A helical minibinder against an ArsR-type helix-turn-helix protein

The target is a protein from Actinomycetota that contains an ArsR-type helix-turn-helix domain, a fold common among bacterial transcriptional regulators.

Target sequence: MVVREVLDADAADRVFGALADPTRRDIVSRVLDRPASVTALAERYAMSFAAVQRHVAVLERAGLVTKEAHGRERLVRGDVARLRAASQVLDRYEQVWRHRVRRMDEMLTEPQPPPATAPPGPAPRRRSPSHPRPQSQPHQEDTP

Starting binder sequence: MIEYYKLLYDMYKFYKELDKIRDNDKRDAKRGDTRRQRRYYRRLLRRIRRTSRAYMRRYRILYAQS

The two are predicted to dock like this:
């Protein structure tokens, strides 16, 4: 049985906020492929250890990485389940907005209600009641 | 992979902006504005879905191992 992770709004904001930074996106990609220490990451990015540690802390708070003991080292590893949960949040937004767009389509493609069963021809006026001048249809001016 | 994470962020940011627009005006503007807005949303959603599907197929193994 697969347990599905559900992100609430605050958790989703943390995940996507963490992914706003290109360095953090690259870190996630690397540690999903192969776990790495903060020291190894600092070497790759030409950054101080403290700067990398801050990025990793943001990622860890978002649940996108975990630190695991491996012998005497602690390795940073990516969390695939958290990424899958973030993707599911976006699928949900897509569904909501698809429904909203469909409703917009329905409003645009329903120009009028079905006509009444009564024929329109002999109606007293279409909209002429607001016309103060009845001169458009003289009683006698029609020529056959 | 890194393009996929940027796509995820861009999609999230876009949806958050749409929520703000919806909160400001629920009544949809004139018919012309609604039609233009719909074309924009459809185009963007289609692009996001194509890219997301391509990367989801590549990610299937990773998600199955979690």
């Amino acid at each position: 049985m697969v347990v599905r992770e559900v992100l609430d709004a605050d958790a989703a904001d943390r995940v996507f906020g963490a992914l706003a930074d290109p360095t953090r996106r690259d870190i996630v990609s690397r540690v999903l492929d192969r776990p790495a220490s903060v020291t190894a990451l600092a070497e790759r990015y030409a950054m101080s250890f403290a700067a990398v540690q801050r990025h990793v802390a943001v990622l860890e708070r978002a649940g996108l990485v975990t630190k695991e003991a491996h012998g005497r080292e602690r390795l940073v590893r990516g969390d695939v389940a958290r990424l899958r949960a973030a993707s599911q949040v976006l699928d949900r937004y897509e569904q909501v907005w698809r429904h909203r767009v469909r409703r917009m389509d329905e409003m645009l493609t329903e120009p009028q209600p079905p006509p009444a069963t009564a024929p329109p021809g002999p109606a007293p006026r279409r909209r002429s009641p607001s016309h103060p001048r009845p001169q458009s249809q003289p009683h006698q001016e029609d020529t056959p | 992979m890194i393009e996929y994470y940027k796509l995820l962020y861009d999609m999230y940011k876009f949806y958050k902006e749409l929520d703000k627009i919806r909160d400001n005006d629920k009544r949809d503007a004139k018919r012309g504005d609604t039609r233009r807005q719909r074309r924009y949303y459809r185009r963007l959603l289609r692009r996001i879905r194509r890219t997301s599907r391509a990367y989801m197929r590549r990610y299937r193994i990773l998600y199955a191992q979690s």

The site is largely helical and draws on two stretches of the target. One, from D13 to L32, mixes nonpolar side chains with the charges of D13, R25 and D26. The other runs from about L83 to Q112, with aliphatic and aromatic residues interspersed among polar ones. The binder has 66 residues, arranged as two helices joined by a loop.

Each step applies one or more mutations to the working design, the best variant up to that point, and is judged against it. All structures and outcomes are computed rather than measured, with each effect drawn from a comparison of modelled interfaces.

Step 1, L18K, is predicted to diminish binding. In the binder's first helix, L18 rests against the target's W97, whereas the lysine variant cannot be placed reliably on the target. A charged side chain is probably a poor substitute for leucine against the broad indole ring. The starting sequence remains the working design.

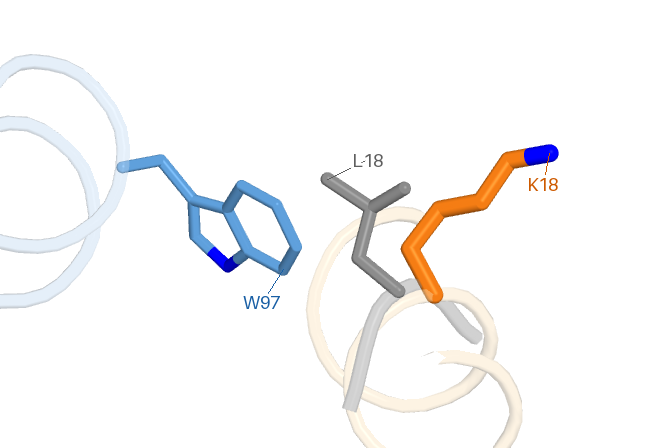
L18K near target W97, with the variant laid onto the earlier pose, the old side chain in gray, the new one in orange and the target in blue. Throughout, dashed lines are the polar contacts of just the one model drawn; some don't hold up in repeat predictions, and the text doesn't count them.

In step 2, M11F is also predicted to diminish binding. The binder's M11 touches target L90, and with phenylalanine the position of the binder becomes uncertain. Both residues are nonpolar, so shape may be the issue: methionine can bend to fit where a rigid ring cannot. Methionine stays.

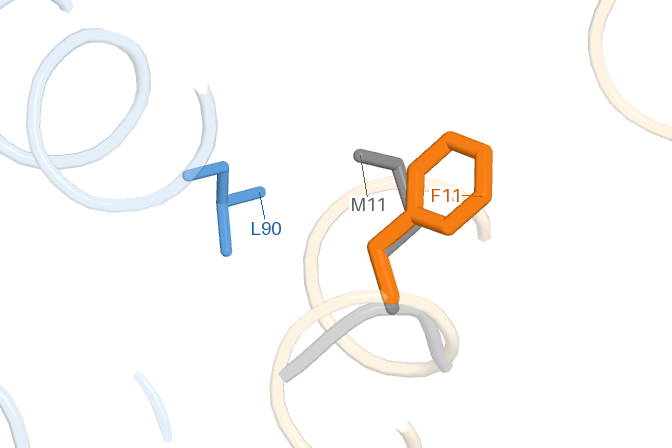
M11F beside target L90.

The charge reversal K6E, in step 3, diminishes predicted binding. The binder's K6 lies against target R25, and the variant yields no dependable arrangement. Charge alone would favor glutamate beside an arginine, so the contacts do not explain this result. The mutation is dropped.

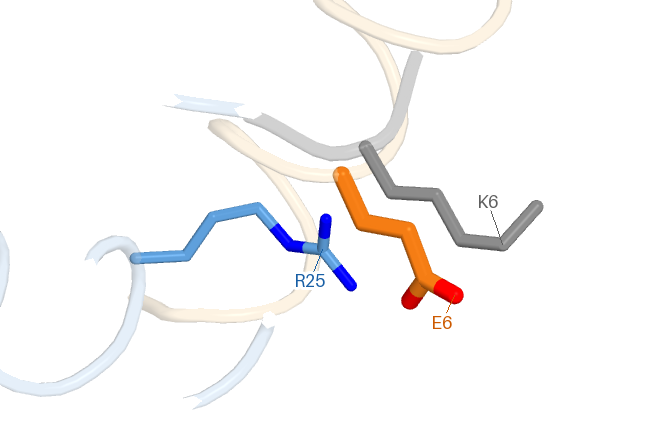
K6E beside target R25.

Step 4 makes Y15Q, which is expected to diminish binding. The binder's Y15 spans target L90, Y93, E94 and W97, while the glutamine variant has no well-defined placement. Glutamine can form hydrogen bonds, but it presumably lacks the flat surface needed to cover this partly aromatic patch. Tyrosine is retained.

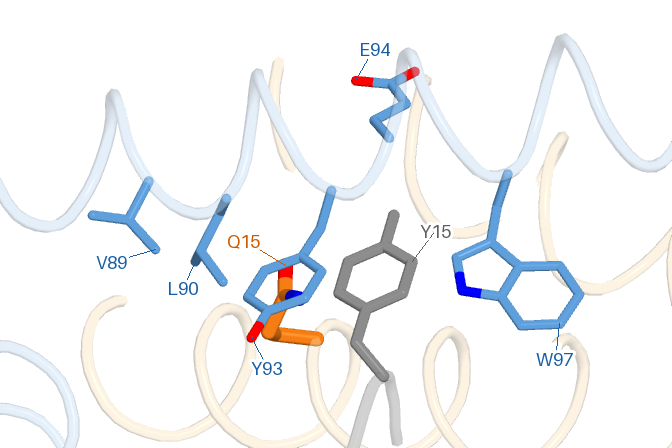
Y15Q, laid onto the earlier pose, with target V89, L90, Y93, E94 and W97.

With L8Y+Q37I, step 5 is predicted to diminish binding. Beforehand, the binder's L8 meets target L90, and its Q37, in the second helix, has no lasting partner on the target. Afterwards the complex is too uncertain to read. The loss cannot be assigned to either mutation, and neither is kept.

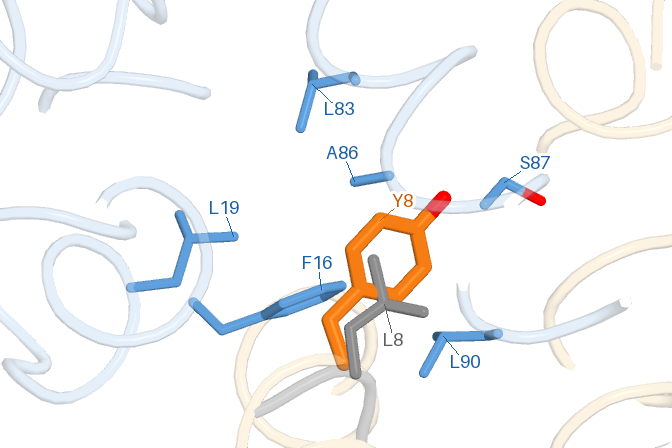
L8Y among target F16, L19, L83, A86, S87 and L90.

Step 6, Y5I+Y63E, is predicted to boost binding. At binder position 5, isoleucine keeps the tyrosine's contacts with target R25, V28, S29 and L83, and exchanges L32 for L19. At position 63, tyrosine touches target V80 and makes a backbone hydrogen bond with R84, whereas glutamate simply lies against R84. The binder also shifts: its M1 reaches target S29 and L32, its I2 gains a backbone hydrogen bond with S29, and its Y12 leaves target L90. The benefit may come from this reseating, and it belongs to the pair. Both mutations enter the working design.

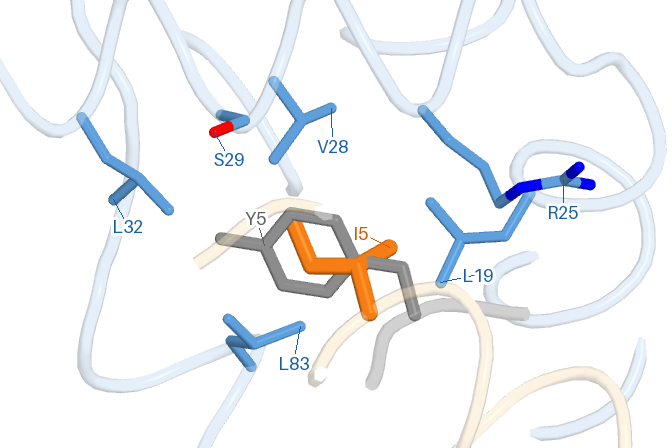
Y5I with target L19, R25, V28, S29, L32 and L83.

In step 7, D25F is predicted to boost binding greatly. The aspartate, late in the binder's first helix, makes no steady contact, but phenylalanine reaches target M104, M107 and L108. The binder's Y41 and R42 also settle onto L108, with R42 hydrogen bonding to its backbone. R42 gives up a salt bridge to target D105, and the binder's R49 is no longer close to the like charge of target R98. The likely source of the gain is the burial of a nonpolar patch that a short carboxylate cannot cover. F25 is carried forward.

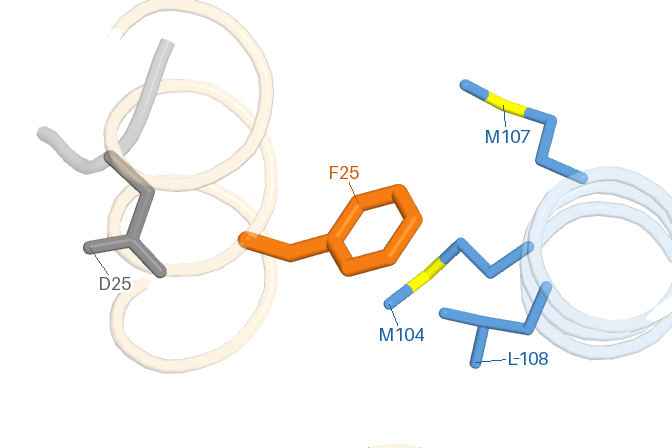
D25F with target M104, M107 and L108, the old binder laid onto the new pose.

Step 8 combines I2Y+I5Y and leaves predicted binding about the same. The binder's I2 contacts target R25, D26 and S29, whereas Y2 contacts P22, R25 and D26 and hydrogen bonds to R25. The restored Y5 trades target L19 back for L32, and the binder's M1 and Y4 lose their packing. Gains and losses may cancel, and the result cautions against crediting isoleucine alone for step 6. The pair is not adopted.

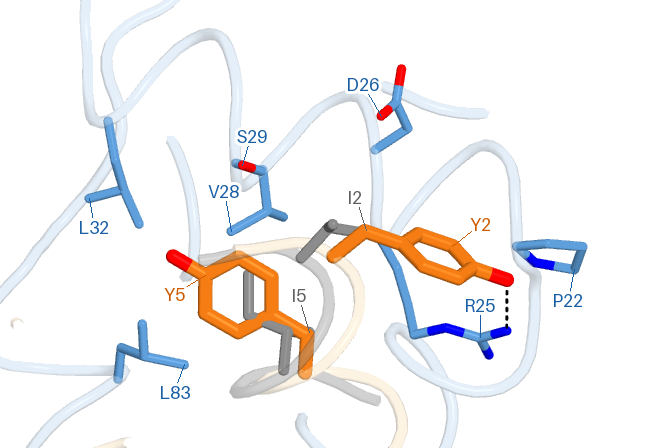
I2Y+I5Y with target P22, R25, D26, V28, S29, L32 and L83.

R49E, in step 9, makes little difference to modelled binding. In the binder's second helix, R49 lies on target V101 and forms a salt bridge with D105. Glutamate keeps the V101 contact, while the binder's R46 takes up the bridge. A second arginine one turn away apparently compensates for the reversal. The working design keeps R49.

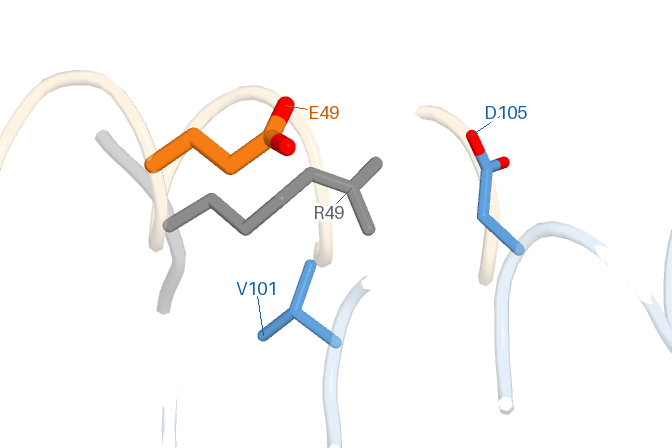
R49E near target V101 and D105.

Step 10, Y9S, is predicted to leave binding essentially unchanged. The binder's Y9 covers target F16, L19 and A20, whereas serine hydrogen bonds to the backbone of L19. Nearby, the binder's Y12 moves its packing from target D13 to L90 and Y93. These adjustments may offset the missing ring, but the mutation is not carried forward.

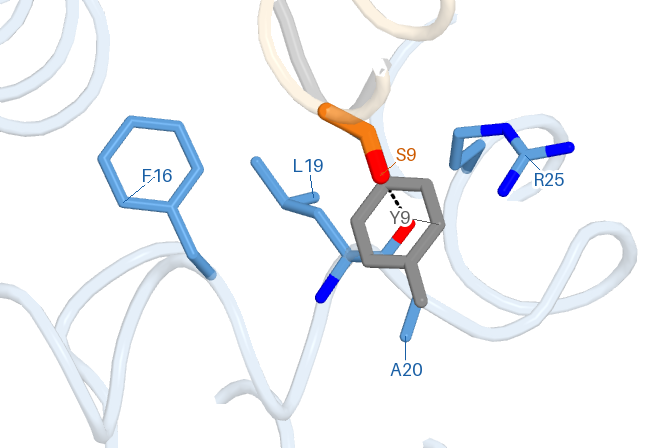
Y9S with target F16, L19, A20 and R25.

Under I2K, in step 11, predicted binding holds steady. Lysine preserves the isoleucine's backbone hydrogen bond with target S29 and adds a salt bridge to D26, but loses the packing against R25 and S29. An ion pair near the end of a helix is probably well solvated and worth no more than the packing it replaces. Isoleucine stays.

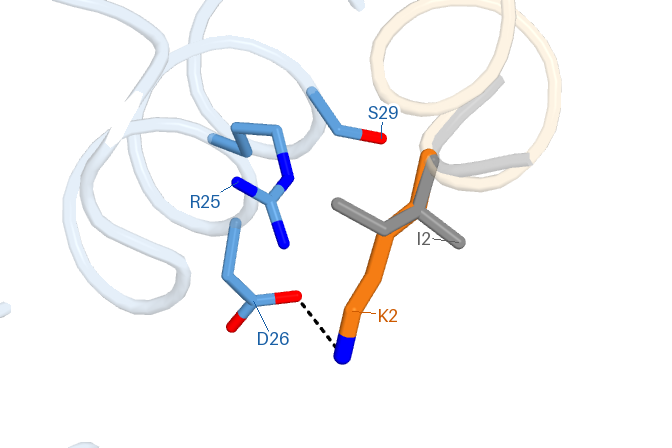
I2K beside target R25, D26 and S29.

Step 12 introduces E63D, with no appreciable effect on computed binding. In the working design, the binder's E63 now only grazes target S87, and the shorter aspartate has no persistent contact. There seems to be little here to lose, and glutamate remains.

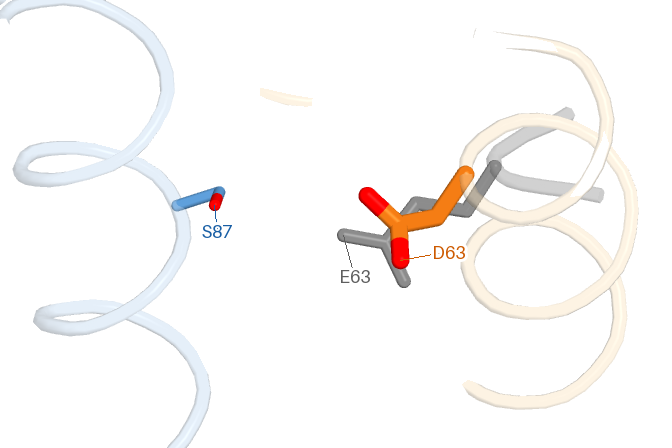
E63D near target S87.

In step 13, L8W+Y9I is predicted to be roughly neutral for binding. Tryptophan at binder position 8 meets the same target residues as leucine: L83, S87 and L90. Isoleucine at position 9 keeps target L19 but swaps F16 and A20 for R25. The binder's Y12 gains target Y93, and its Y59 hydrogen bonds to the backbone of S87, while its I2, Y4 and I5 each lose some contact. The interface appears to redistribute its packing without net benefit, and the working design is unchanged.

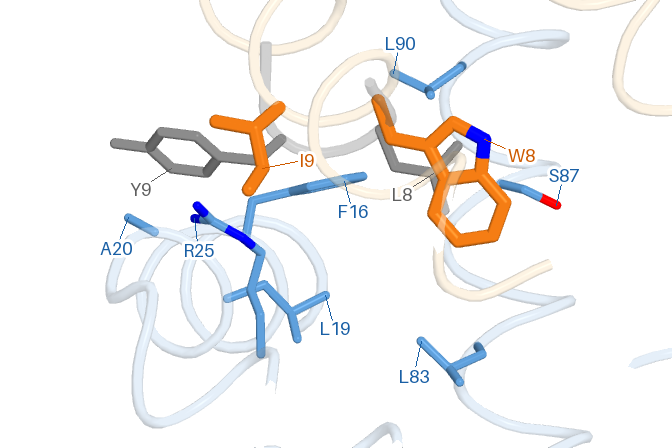
L8W+Y9I with target F16, L19, A20, R25, L83, S87 and L90.

Step 14, R42K, leaves expected binding much as it is. The binder's R42 lies against target L108 and T109 and hydrogen bonds to the L108 backbone. Lysine retains only the packing on L108, which suggests that the hydrogen bond adds little. Arginine is kept.

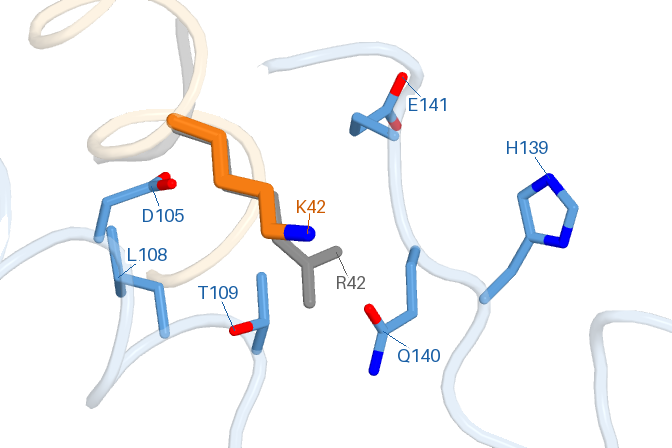
R42K with target D105, L108, T109, H139, Q140 and E141.

Y41V, in step 15, is predicted to diminish binding sharply. Both tyrosine and valine at this second-helix position touch target L108, but in the variant the binder's F25 loses target M104. The large ring may therefore buttress F25 as well as contacting the target itself. Valine is also less favorable in a helix, which could add to the cost. Y41 stays.

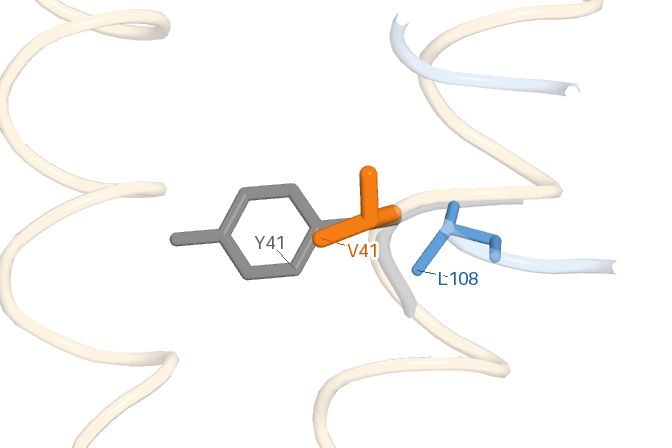
Y41V beside target L108, the old binder laid onto the new pose.

Step 16 makes M1Q, and predicted binding scarcely moves. The binder's terminal methionine rests on target S29 and L32, while glutamine only brushes S29. Chain ends tend to be mobile, which may explain why this packing counts for so little. The mutation is set aside.

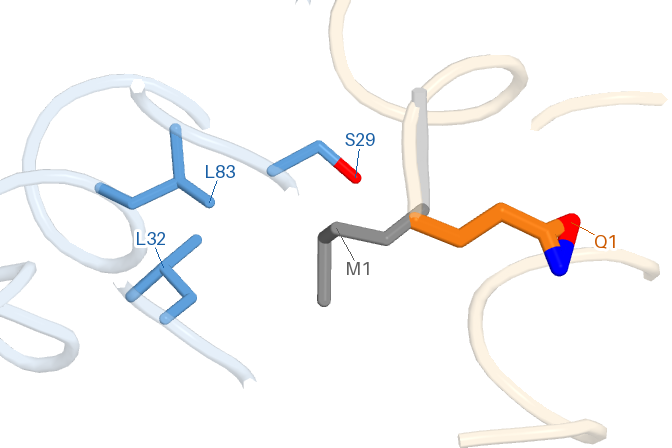
M1Q with target S29, L32 and L83.

In step 17, D33F is predicted to boost binding. In the loop between the binder's helices, D33 hydrogen bonds to target Q112. Phenylalanine instead lies against target L108, which the binder's F25 and Y41 already contact. Enclosing this leucine more fully is plausibly worth more than a polar bond that competes with water. F33 joins the working design.

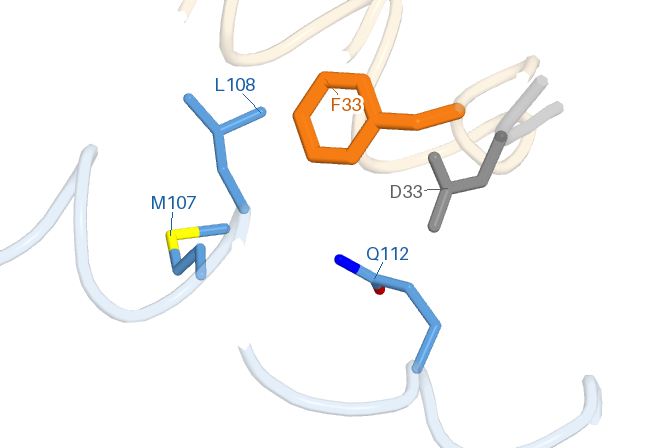
D33F with target M107, L108 and Q112.

Step 18, Y12E, is predicted to leave binding about level. The binder's Y12 touches target D13 and F16 and hydrogen bonds to D13. Glutamate brings a like charge near D13, yet keeps F16 and reaches L90. The binder's K16 gains target Y93, while its Y9 loses F16. The new packing may balance the repulsion, and the mutation is not taken up.

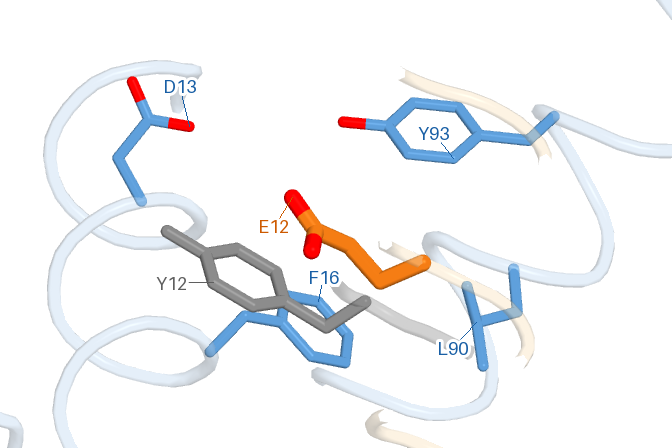
Y12E with target D13, F16, L90 and Y93.

The best design in the series carries Y5I+D25F+D33F+Y63E. Its interface is modelled with confidence, and its predicted binding is far better than that of the start.

Final binder sequence: MIEYIKLLYDMYKFYKELDKIRDNFKRDAKRGFTRRQRRYYRRLLRRIRRTSRAYMRRYRILEAQS

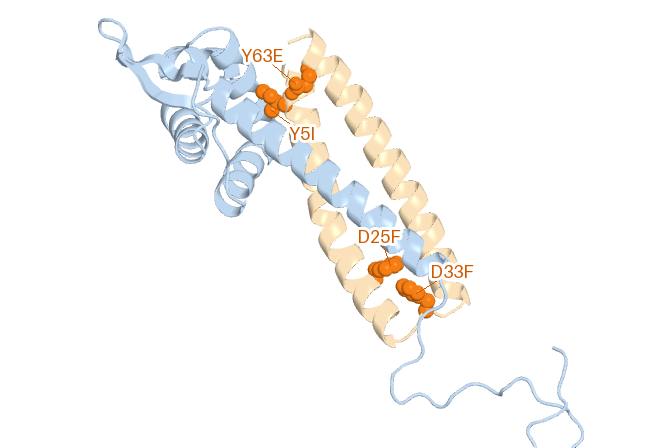
The whole final complex, with the target in pale blue, the binder in pale orange and the side chains that differ from the start as orange spheres.

Above all, the predictions favor a binder that surrounds the target's M104, M107 and L108 with large aromatic side chains. Phenylalanine in place of aspartate gives a large gain at binder position 25 and a further gain at 33, and tyrosine at 41 should not be cut down to valine. Along the first helix, they favor an aromatic residue at 15 and a nonpolar one at 18 against the target surface from L90 to W97, together with flexible methionine at 11 and lysine at 6. The substitutions to avoid there are glutamine at 15, lysine at 18, phenylalanine at 11 and glutamate at 6. Y5I+Y63E is favored and L8Y+Q37I disfavored, each only as a pair.

Binder positions 1, 2, 9, 12, 42, 49 and 63 each tolerate a single replacement, even where it makes or breaks a hydrogen bond or salt bridge. In these models, the target rewards well-fitted cover of its nonpolar helical surfaces more than any individual polar contact.